The target is an archaeal member of the Lrp/AsnC family of transcriptional regulators, and the sequence here may cover just one of its domains. The site combines helical surface with neighboring loops and strands, and offers both hydrophobic and charged side chains.

Target sequence: MNAKDIRVYMLVELQPGKERQFAEEILSRGLILDSKVERLDFVHGSYDFIIILHGTMNDVDRRIIEIRKSLYVRKTETLICFEMFTWDEFFKRVHEERENT

Starting antibody Fv: VH: QVQLVQSGAEVKKPGASVKVSCKASGYTFTNHIMHWVRQAPGQRPEWMGWIQPEEEETKYSQKFQDRVNLTRDTSASTVFMELINLRFEDTAIYYCIRGPYFDPWGQGTLVTVSS VL: EIVLTQSPLSLPVTLGQPASISCRSSQDIPQNMFLNPFNWFQQRPGQSPRRLIYKVSERSSGVPDRFSGSGSGTDFTLRISRVEAEDIGVYYCMQGEKGIATFGQGTRLEIK

This is the structural model for those sequences.
């Protein structure tokens, strides 16, 4: 089986006023305590949290399902990422070209 | 009332293994991770790992990852810590502790490794 | 890896006087509005550790209000406003960032 890591932005909308309860719940259940969760942001707008997940498709999908089990979650939207550009990768490529010349 | 009750003290020889149980009561067992920590005589507590009882996912300290195994029995609300290939320096009191904020601690299980 | 360094390691105090224990982290401990995994524990002689303070400053149930915690970033403090005989023991700070727990060396509180 050929596993390749993906990055996902999971947008989470909560029941009104449940931000603290949700954060405490996912901490207590250990859902944000390993490397599969790259970042957790509290946001203002149509959604309340953005969770950046990183891992194999199976691992990420399982984590999303676990988070959706929360009774505080009203809905989620999953955005699968395809990296277009980063400054780190750009400068890494420039460095490698200088080394080869 | 939240309680963590651990199995009794053990005396083991070097090279053996030990399995310590921790029975939880007074809360929803699957809603909280369970940490394991040991404390050798005169030393600070040392974190060994945690288990998520719902999915049986684990995270281990790098120091112990090759020798510790955490499991659970959800029907008995019990977590188990197994440490293999025991050495003299593994003599310590071993604690289970409800996460994420380390309350409560179990009563501790003394494991003595001697020849 | 985060290292916690406690000061002092031995703290003799006269009954009824205040006591203060410092804990310094080798890295900033993030503090946000929902989650902060910095805690203080008391270990009385012959007993399991008992949580006193969690989330930097929140007192556990049943802990007397003479105990208080404060701090941010790399510097954290446990204060006892008036030391009582039952306060004898070892005090540990702990951080749980990313689910990895590390403890300070401990501070032994003794009555002069």
């Amino acid at each position: 089986m050929n596993a390749k890591d993906i990055r996902v932005y999971m947008l989470v909308e909560l029941q009104p006023g449940k931000e603290r309860q949700f954060a405490e719940e996912i901490l207590s259940r250990g859902l944000i305590l390993d490397s599969k969760v790259e970042r957790l942001d509290f946001v203002h707008g149509s959604y309340d949290f953005i969770i950046i997940l990183h891992g194999t498709m199976n691992d990420v999908d399982r984590r999303i399902i676990e988070i959706r089990k929360s009774l505080y979650v009203r809905k989620t939207e999953t955005l699968i990422c395809f990296e277009m550009f980063t400054w780190d990768e750009f400068f890494k490529r420039v460095h490698e070209e200088r080394e080869n010349t | 009332q939240v309680q963590l009750v651990q199995s009794g003290a053990e005396v083991k020889k070097p090279g053996a293994s030990v399995k310590v149980s921790c029975k939880a009561s007074g809360y929803t067992f699957t809603n909280h991770i369970m940490h394991w920590v040991r404390q050798a005589p005169g030393q600070r507590p040392e974190w060994m790992g945690w288990i998520q009882p719902e999915e049986e996912e684990t995270k281990y300290s790098q120091k112990f990852q090759d020798r510790v195994n955490l499991t659970r029995d959800t029907s008995a609300s019990t977590v188990f810590m197994e440490l293999i290939n025991l050495r003299f320096e593994d003599t310590a009191i071993y604690y289970c502790i409800r996460g994420p904020y380390f309350d409560p601690w179990g009563q501790g299980t003394l494991v003595t490794v001697s020849s | 890896e985060i290292v916690l360094t406690q000061s002092p390691l031995s703290l003799p105090v006269t009954l009824g006087q205040p006591a203060s224990i410092s804990c310094r982290s080798s890295q900033d401990i993030p503090q946000n509005m929902f989650l902060n995994p910095f805690n203080w524990f008391q270990q009385r002689p012959g007993q399991s550790p008992r949580r006193l303070i969690y989330k930097v400053s929140e007192r556990s149930s049943g802990v007397p209000d003479r105990f208080s915690g404060s701090g941010s970033g790399t510097d954290f403090t446990l204060r006892i406003s008036r030391v009582e005989a039952e306060d004898i023991g070892v005090y540990y700070c702990m951080q749980g960032e990313k689910g990895i727990a590390t403890f300070g060396q401990g501070t032994r509180l003794e009555i002069k």

Numbering is sequential along each chain. Binder residues are marked heavy or light, and all others belong to the target. Every structure and outcome here is computed, and none has been checked by experiment. Each candidate is built on the best design so far, the current lead, and compared with it.

Problem: What does heavy H32->Q, in CDR-H1, do to the starting design?

Solution: It brings a predicted loss. Histidine only grazes target S28, and glutamine does the same, so the contacts leave the result unexplained. The starting design remains the current lead.

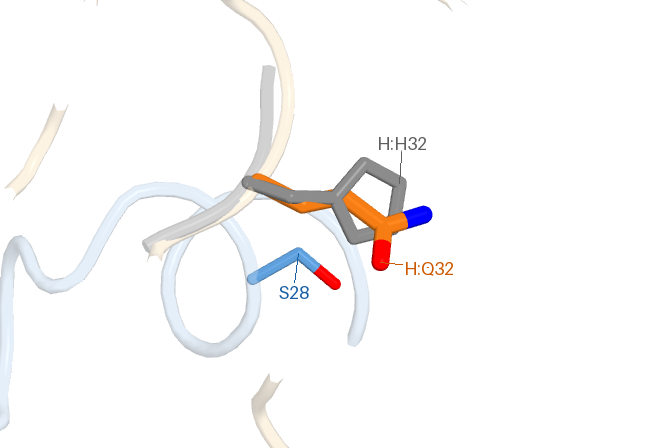
Heavy H32->Q is shown beside target S28, with the old side chain gray, the new one orange and target residues blue. Here and below, any dashes link polar atoms that lie close in one sampled model; only those that persist from model to model count as bonds in the text.

Problem: How does heavy N31->E, which adds a negative charge to CDR-H1, fare?

Solution: The prediction hardly moves. Both side chains just brush target S28 and R29. Glutamate could in principle pair with that arginine, but no salt bridge forms, and asparagine stays.

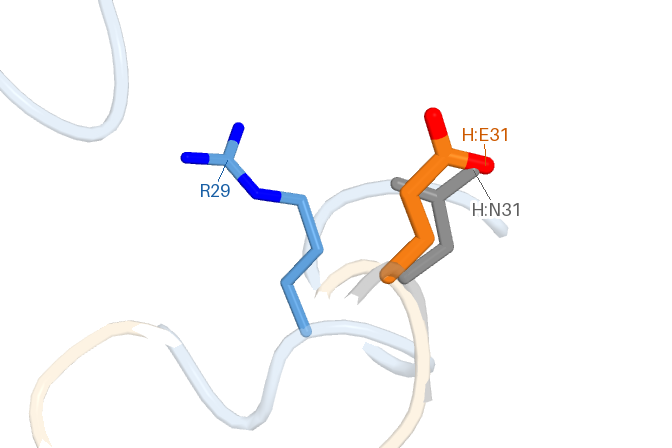
Heavy N31->E is shown with target R29.

Problem: What follows from heavy Q52->W in CDR-H2?

Solution: A large predicted loss follows. Glutamine lightly touches target R29 and L31, whereas with tryptophan the complex has no reliable modelled arrangement. A broad, rigid ring may fit poorly here, though there are no dependable contacts to confirm it. The substitution is dropped.

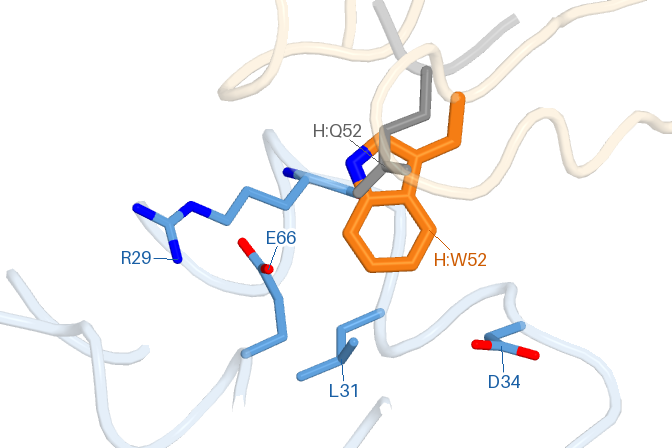
Heavy Q52->W is shown among target R29, L31, D34 and E66.

Problem: What is the effect of heavy P100->L in CDR-H3?

Solution: The candidate shows a predicted loss. Proline rests against target L27 and S28, while leucine keeps only L27. Heavy Y101 also leaves L27, and heavy E57 loses its salt bridge to target R63. Proline restricts the backbone, so it probably holds the loop in a useful shape, and it is retained.

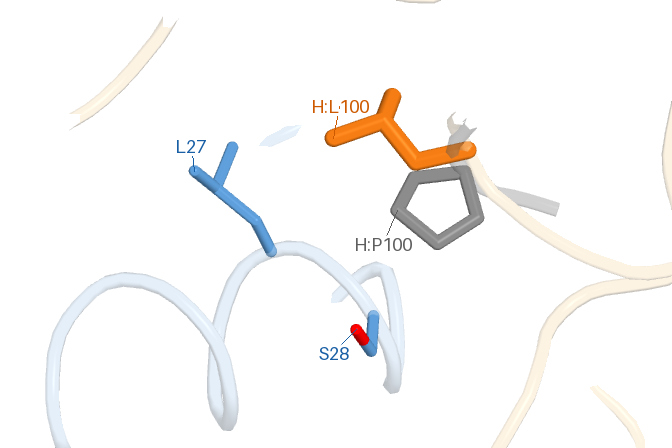
Heavy P100->L is shown with target L27 and S28.

Problem: How does light G99->F, in CDR-L3, compare?

Solution: This is a predicted loss. Glycine scarcely meets target L33, while phenylalanine packs against L27, I32 and L33. Heavy N31 gains a backbone hydrogen bond with target R29, and heavy H32 settles against S28. However, heavy K59 loses its hydrogen bond to the target L33 backbone, and light L35 leaves target A23. Making room for the ring may cost more than its contacts return, so glycine stays.

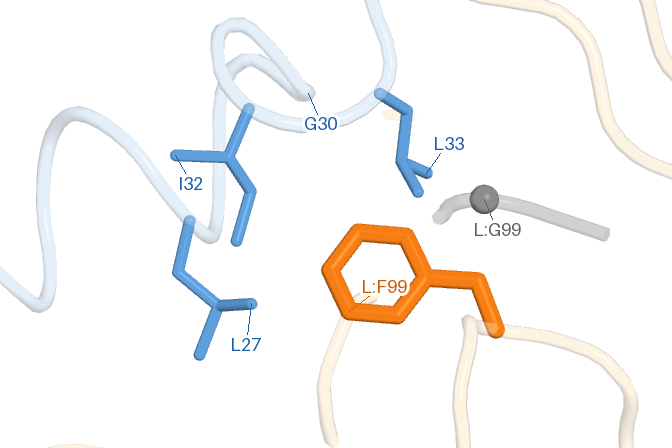
Light G99->F is shown with target L27, G30, I32 and L33.

Problem: What comes of light L35->F in CDR-L1?

Solution: The result is a predicted gain. Leucine lies against target A23, E24 and L27. Phenylalanine keeps A23 and L27, gives up E24 and reaches I32 and L40, while heavy N31 gains a backbone hydrogen bond with target R29. The ring's more uniformly hydrophobic surroundings plausibly contribute. This candidate becomes the current lead.

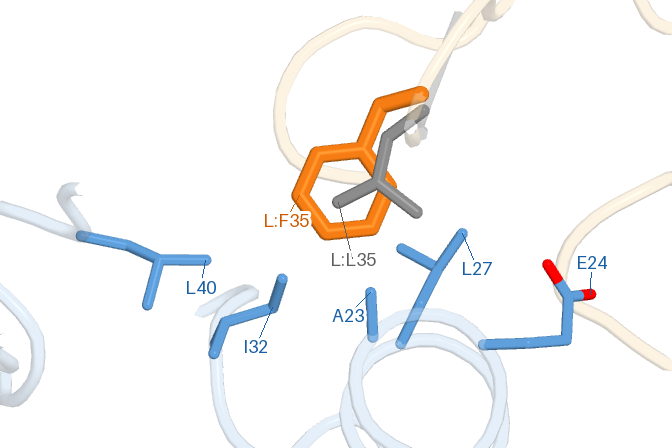
Light L35->F is shown with target A23, E24, L27, I32 and L40.

Problem: What happens with light F35->T, a small polar residue at the same position?

Solution: Predicted binding is about level. Threonine gives up the ring's packing and only skims target L27, and the hydrogen bond between heavy N31 and target R29 disappears. Its neighbors rearrange: light M33 trades its contacts with target R20 and F42 for E19 and A23, and light F34 picks up target F22. These shifts may compensate for the missing ring. The current lead keeps phenylalanine.

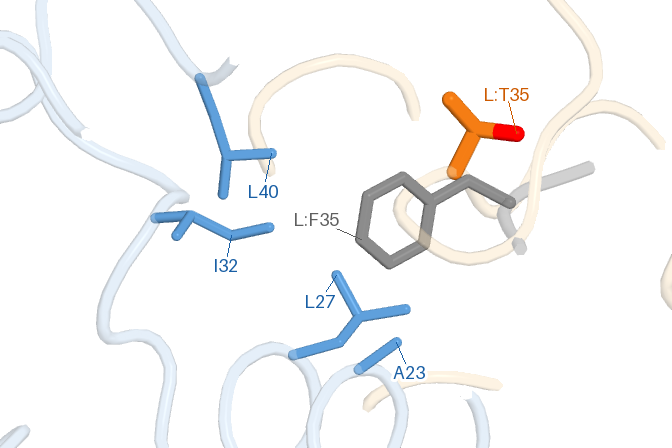
Light F35->T is shown with target A23, L27, I32 and L40.

Problem: And what about light F35->V?

Solution: Valine gives a predicted loss and is set aside. It still packs against target L27 but no longer reaches A23, I32 or L40. It is about the size of threonine, so size alone cannot explain the outcome. The difference may be that its neighbors make no new contacts in return.

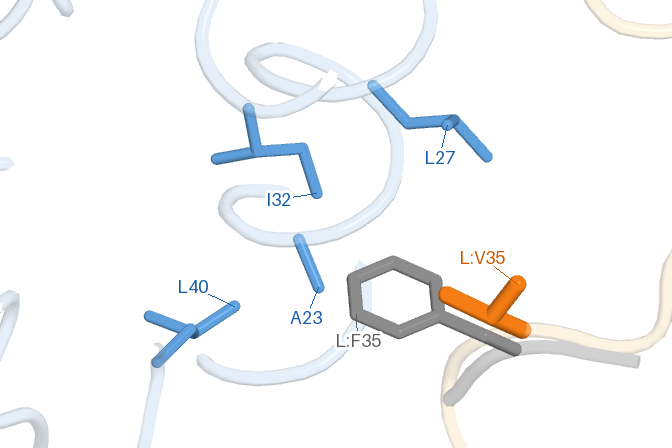
Light F35->V is shown with target A23, L27, I32 and L40.

Problem: What does light K55->S do in CDR-L2?

Solution: It produces a predicted loss. Lysine forms a salt bridge with target E24, whereas the short, neutral serine makes no lasting contact with the target. With no other contacts changing, the missing charge pair is the likely cause, and lysine stays.

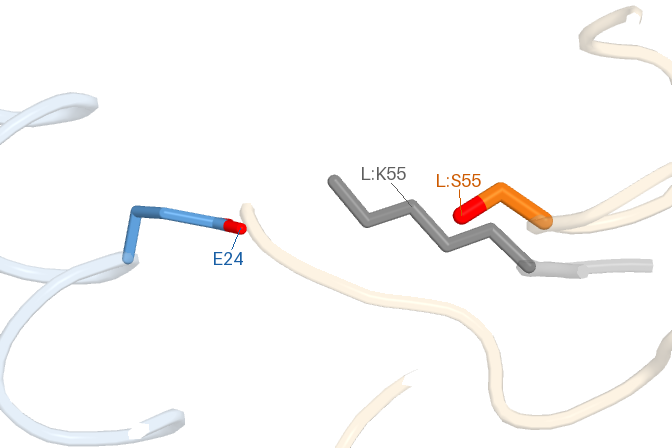
Light K55->S is shown with target E24.

Problem: How does heavy T30->S, which removes a methyl group from CDR-H1, turn out?

Solution: There is little predicted difference. Either residue makes only glancing contact with target R29. The backbone hydrogen bond between heavy N31 and R29 disappears at no apparent cost, suggesting that it matters little. The current lead is unchanged.

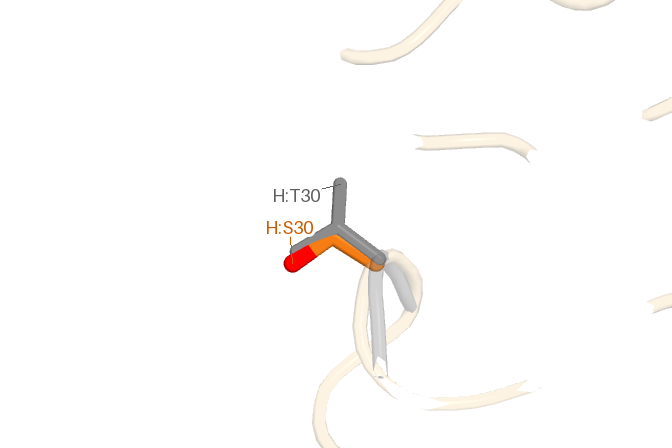
Heavy T30->S is shown, with no target residue near enough to be drawn.

Problem: What results from light F34->V in CDR-L1?

Solution: The prediction is essentially a tie. Phenylalanine spreads over target E19, R20, A23, F42 and F49, while valine holds only A23. The hydrogen bonds from light M33 to target R20 and heavy N31 to target R29 also go. In exchange, light F35 reaches target L33, heavy E55 pairs with target K69, and the like-charge approach to target E66 passes from heavy E54 to heavy E57. These changes may roughly cancel, and phenylalanine is kept.

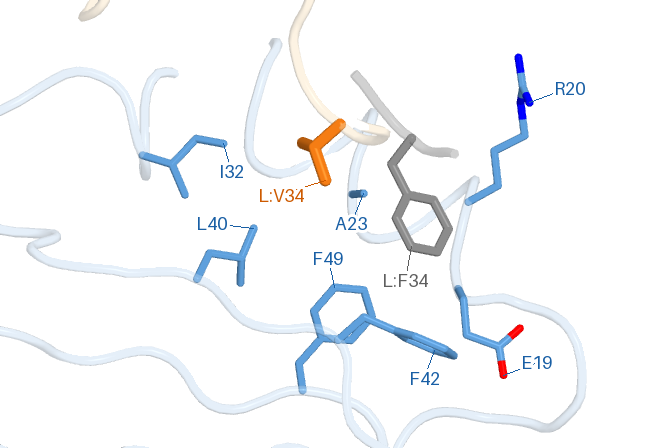
Light F34->V is shown with target E19, R20, A23, I32, L40, F42 and F49.

Problem: What is the outcome of heavy I33->S in CDR-H1?

Solution: The predicted loss is large. Both residues make the same backbone hydrogen bond with target S28. Heavy N31 switches its hydrogen bond from target R29 to S28, and heavy E55 gains a salt bridge with target K69. None of this accounts for such a drop. Isoleucine's hydrophobic bulk may support the surrounding binder loops, and it stays.

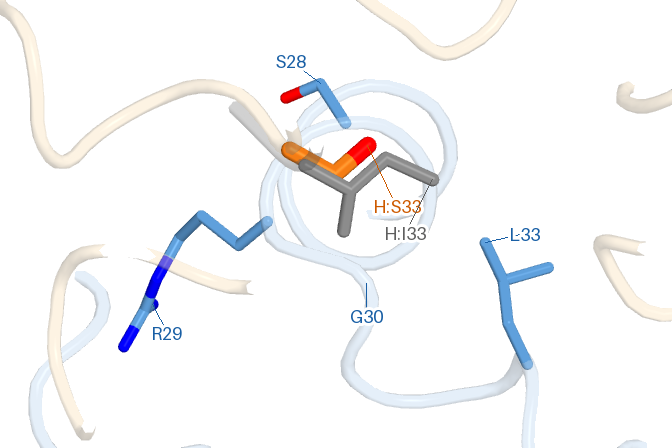
Heavy I33->S is shown with target S28, R29, G30 and L33.

Problem: How does light P37->F, further along CDR-L1, fare?

Solution: It delivers a predicted gain. Proline has no persistent contact with the target, but phenylalanine reaches target L27, already met by light F35, heavy P100 and heavy Y101. Covering more of this leucine probably helps, even though heavy N31 loses its hydrogen bond with target R29. The current lead now carries light L35->F + light P37->F.

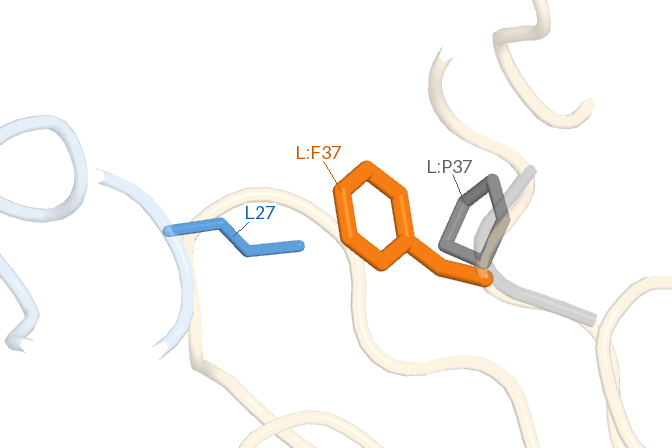
Light P37->F is shown with target L27.

Problem: What does heavy P100->L do in this new background?

Solution: Here it causes a large predicted loss. Leucine again keeps target L27 but loses S28, and heavy Y101 again leaves L27. Light F35 also loses target I32, and heavy K59 its hydrogen bond to target L33, while heavy E54 comes against target E66. The disturbance reaches both chains, which supports a shaping role for the proline, and it remains.

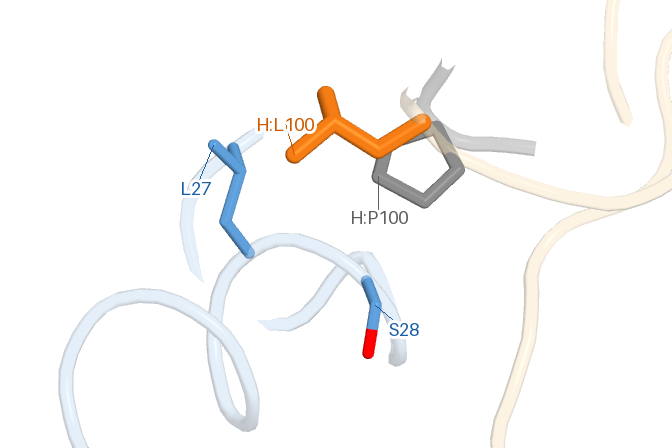
Heavy P100->L is shown beside target L27 and S28.

Problem: How does light F35->T behave with light F37 present?

Solution: A large predicted loss results, and the candidate is discarded. The ring's contacts with target A23, L27, I32 and L40 vanish, and threonine makes no stable replacement. Heavy Y101 leaves target L27, and light M33 loses target R20 and F42, this time without new partners. Light F34 reaching target L40 and heavy E55 reaching target R62 evidently fall short. A substitution tolerated in one background can be costly in another.

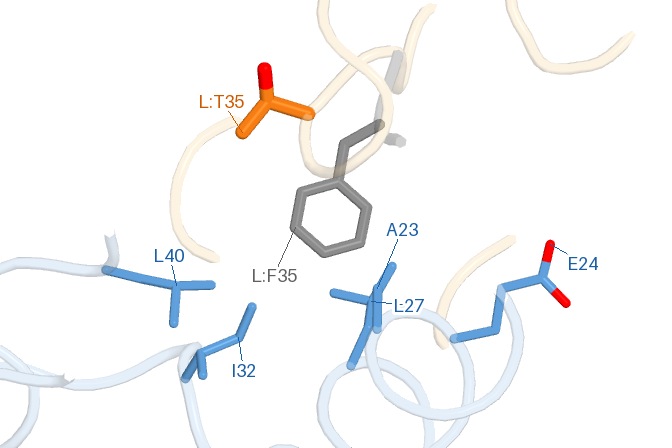
Light F35->T is shown with target A23, E24, L27, I32 and L40.

Problem: What changes with light F37->L?

Solution: Very little changes in the prediction. Leucine packs against target L27 as phenylalanine does, suggesting that hydrophobic reach matters more here than an aromatic ring. Heavy E55 gains a salt bridge with target K69, while heavy E57 loses one with target K36. The current lead keeps phenylalanine.

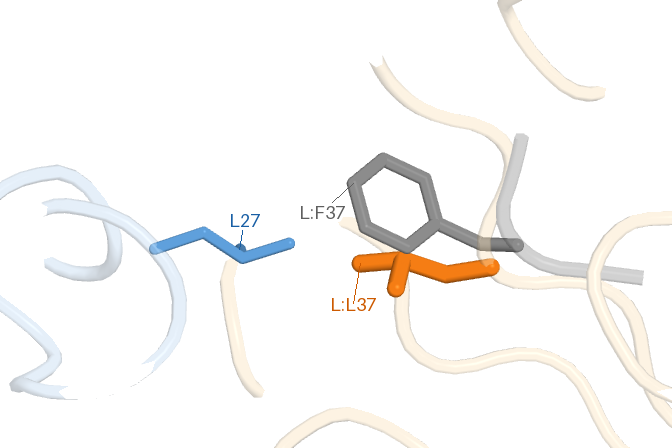
Light F37->L is shown with target L27.

Problem: What does heavy Q52->R do in CDR-H2?

Solution: Arginine earns a predicted gain. In the current lead, glutamine hydrogen bonds to the backbone of target R29. Arginine keeps that bond, packs along target R29 and G30, and forms a salt bridge with target E66, which otherwise faces binder glutamates. These additions appear to outweigh its closeness to the positive target R63 and the lost salt bridge between heavy E54 and target K69. Unlike tryptophan, arginine offers length with flexibility and charge. The substitution joins the current lead.

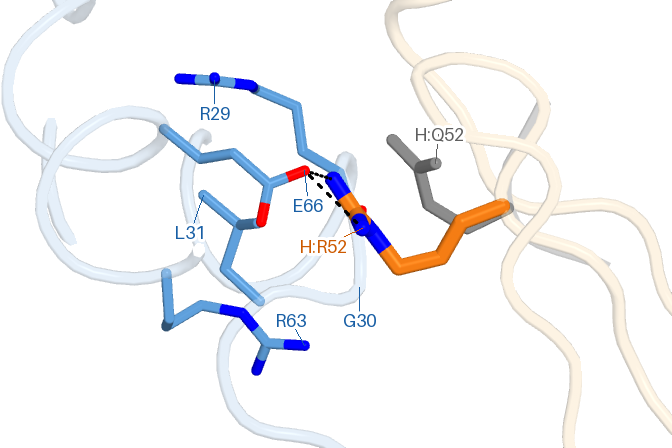
Heavy Q52->R is shown with target R29, G30, L31, R63 and E66.

Problem: What is the effect of heavy E57->S, also in CDR-H2?

Solution: The predicted effect is neutral. Glutamate forms salt bridges with target K36 and R63 but also sits near the negative D34 and E66. Serine makes no regular target contact, so attraction and repulsion are probably removed together. Glutamate stays.

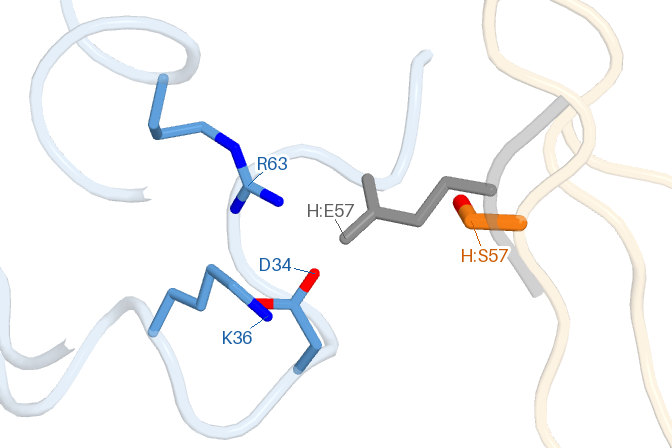
Heavy E57->S is shown with target D34, K36 and R63.

The best design overall carries light L35->F + light P37->F + heavy Q52->R. It shows a large predicted gain over the start, and its interface is modelled with confidence.

Final sequences: VH: QVQLVQSGAEVKKPGASVKVSCKASGYTFTNHIMHWVRQAPGQRPEWMGWIRPEEEETKYSQKFQDRVNLTRDTSASTVFMELINLRFEDTAIYYCIRGPYFDPWGQGTLVTVSS VL: EIVLTQSPLSLPVTLGQPASISCRSSQDIPQNMFFNFFNWFQQRPGQSPRRLIYKVSERSSGVPDRFSGSGSGTDFTLRISRVEAEDIGVYYCMQGEKGIATFGQGTRLEIK

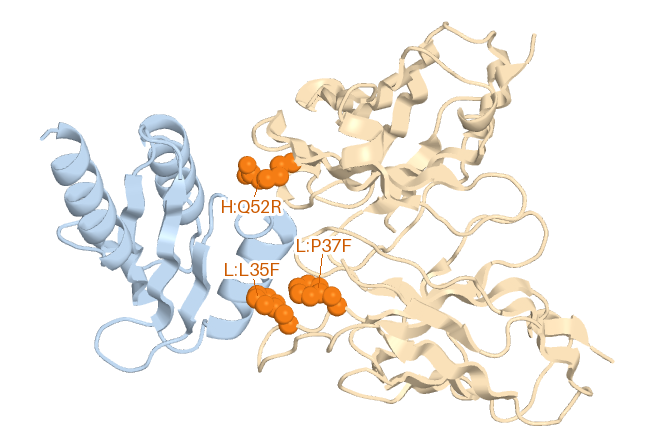
The whole final complex is shown with the target pale blue, the binder pale orange and the side chains that differ from the start as orange spheres.

The predictions favor hydrophobic cover over target L27 and nearby A23, I32 and L40. That means phenylalanine at light 35, phenylalanine or leucine at light 37, and proline at heavy 100, with heavy Y101 packed alongside. They also favor isoleucine at heavy 33, lysine at light 55 opposite target E24, and arginine at heavy 52 reaching target E66. Heavy 30, heavy 31, heavy 57 and light 34 each tolerate the substitution tried.

The predictions argue against bulky rings at heavy 52 or light 99, leucine at heavy 100, glutamine at heavy 32, and serine at heavy 33 or light 55. Small side chains at light 35 are also disfavored, especially threonine once light F37 is present.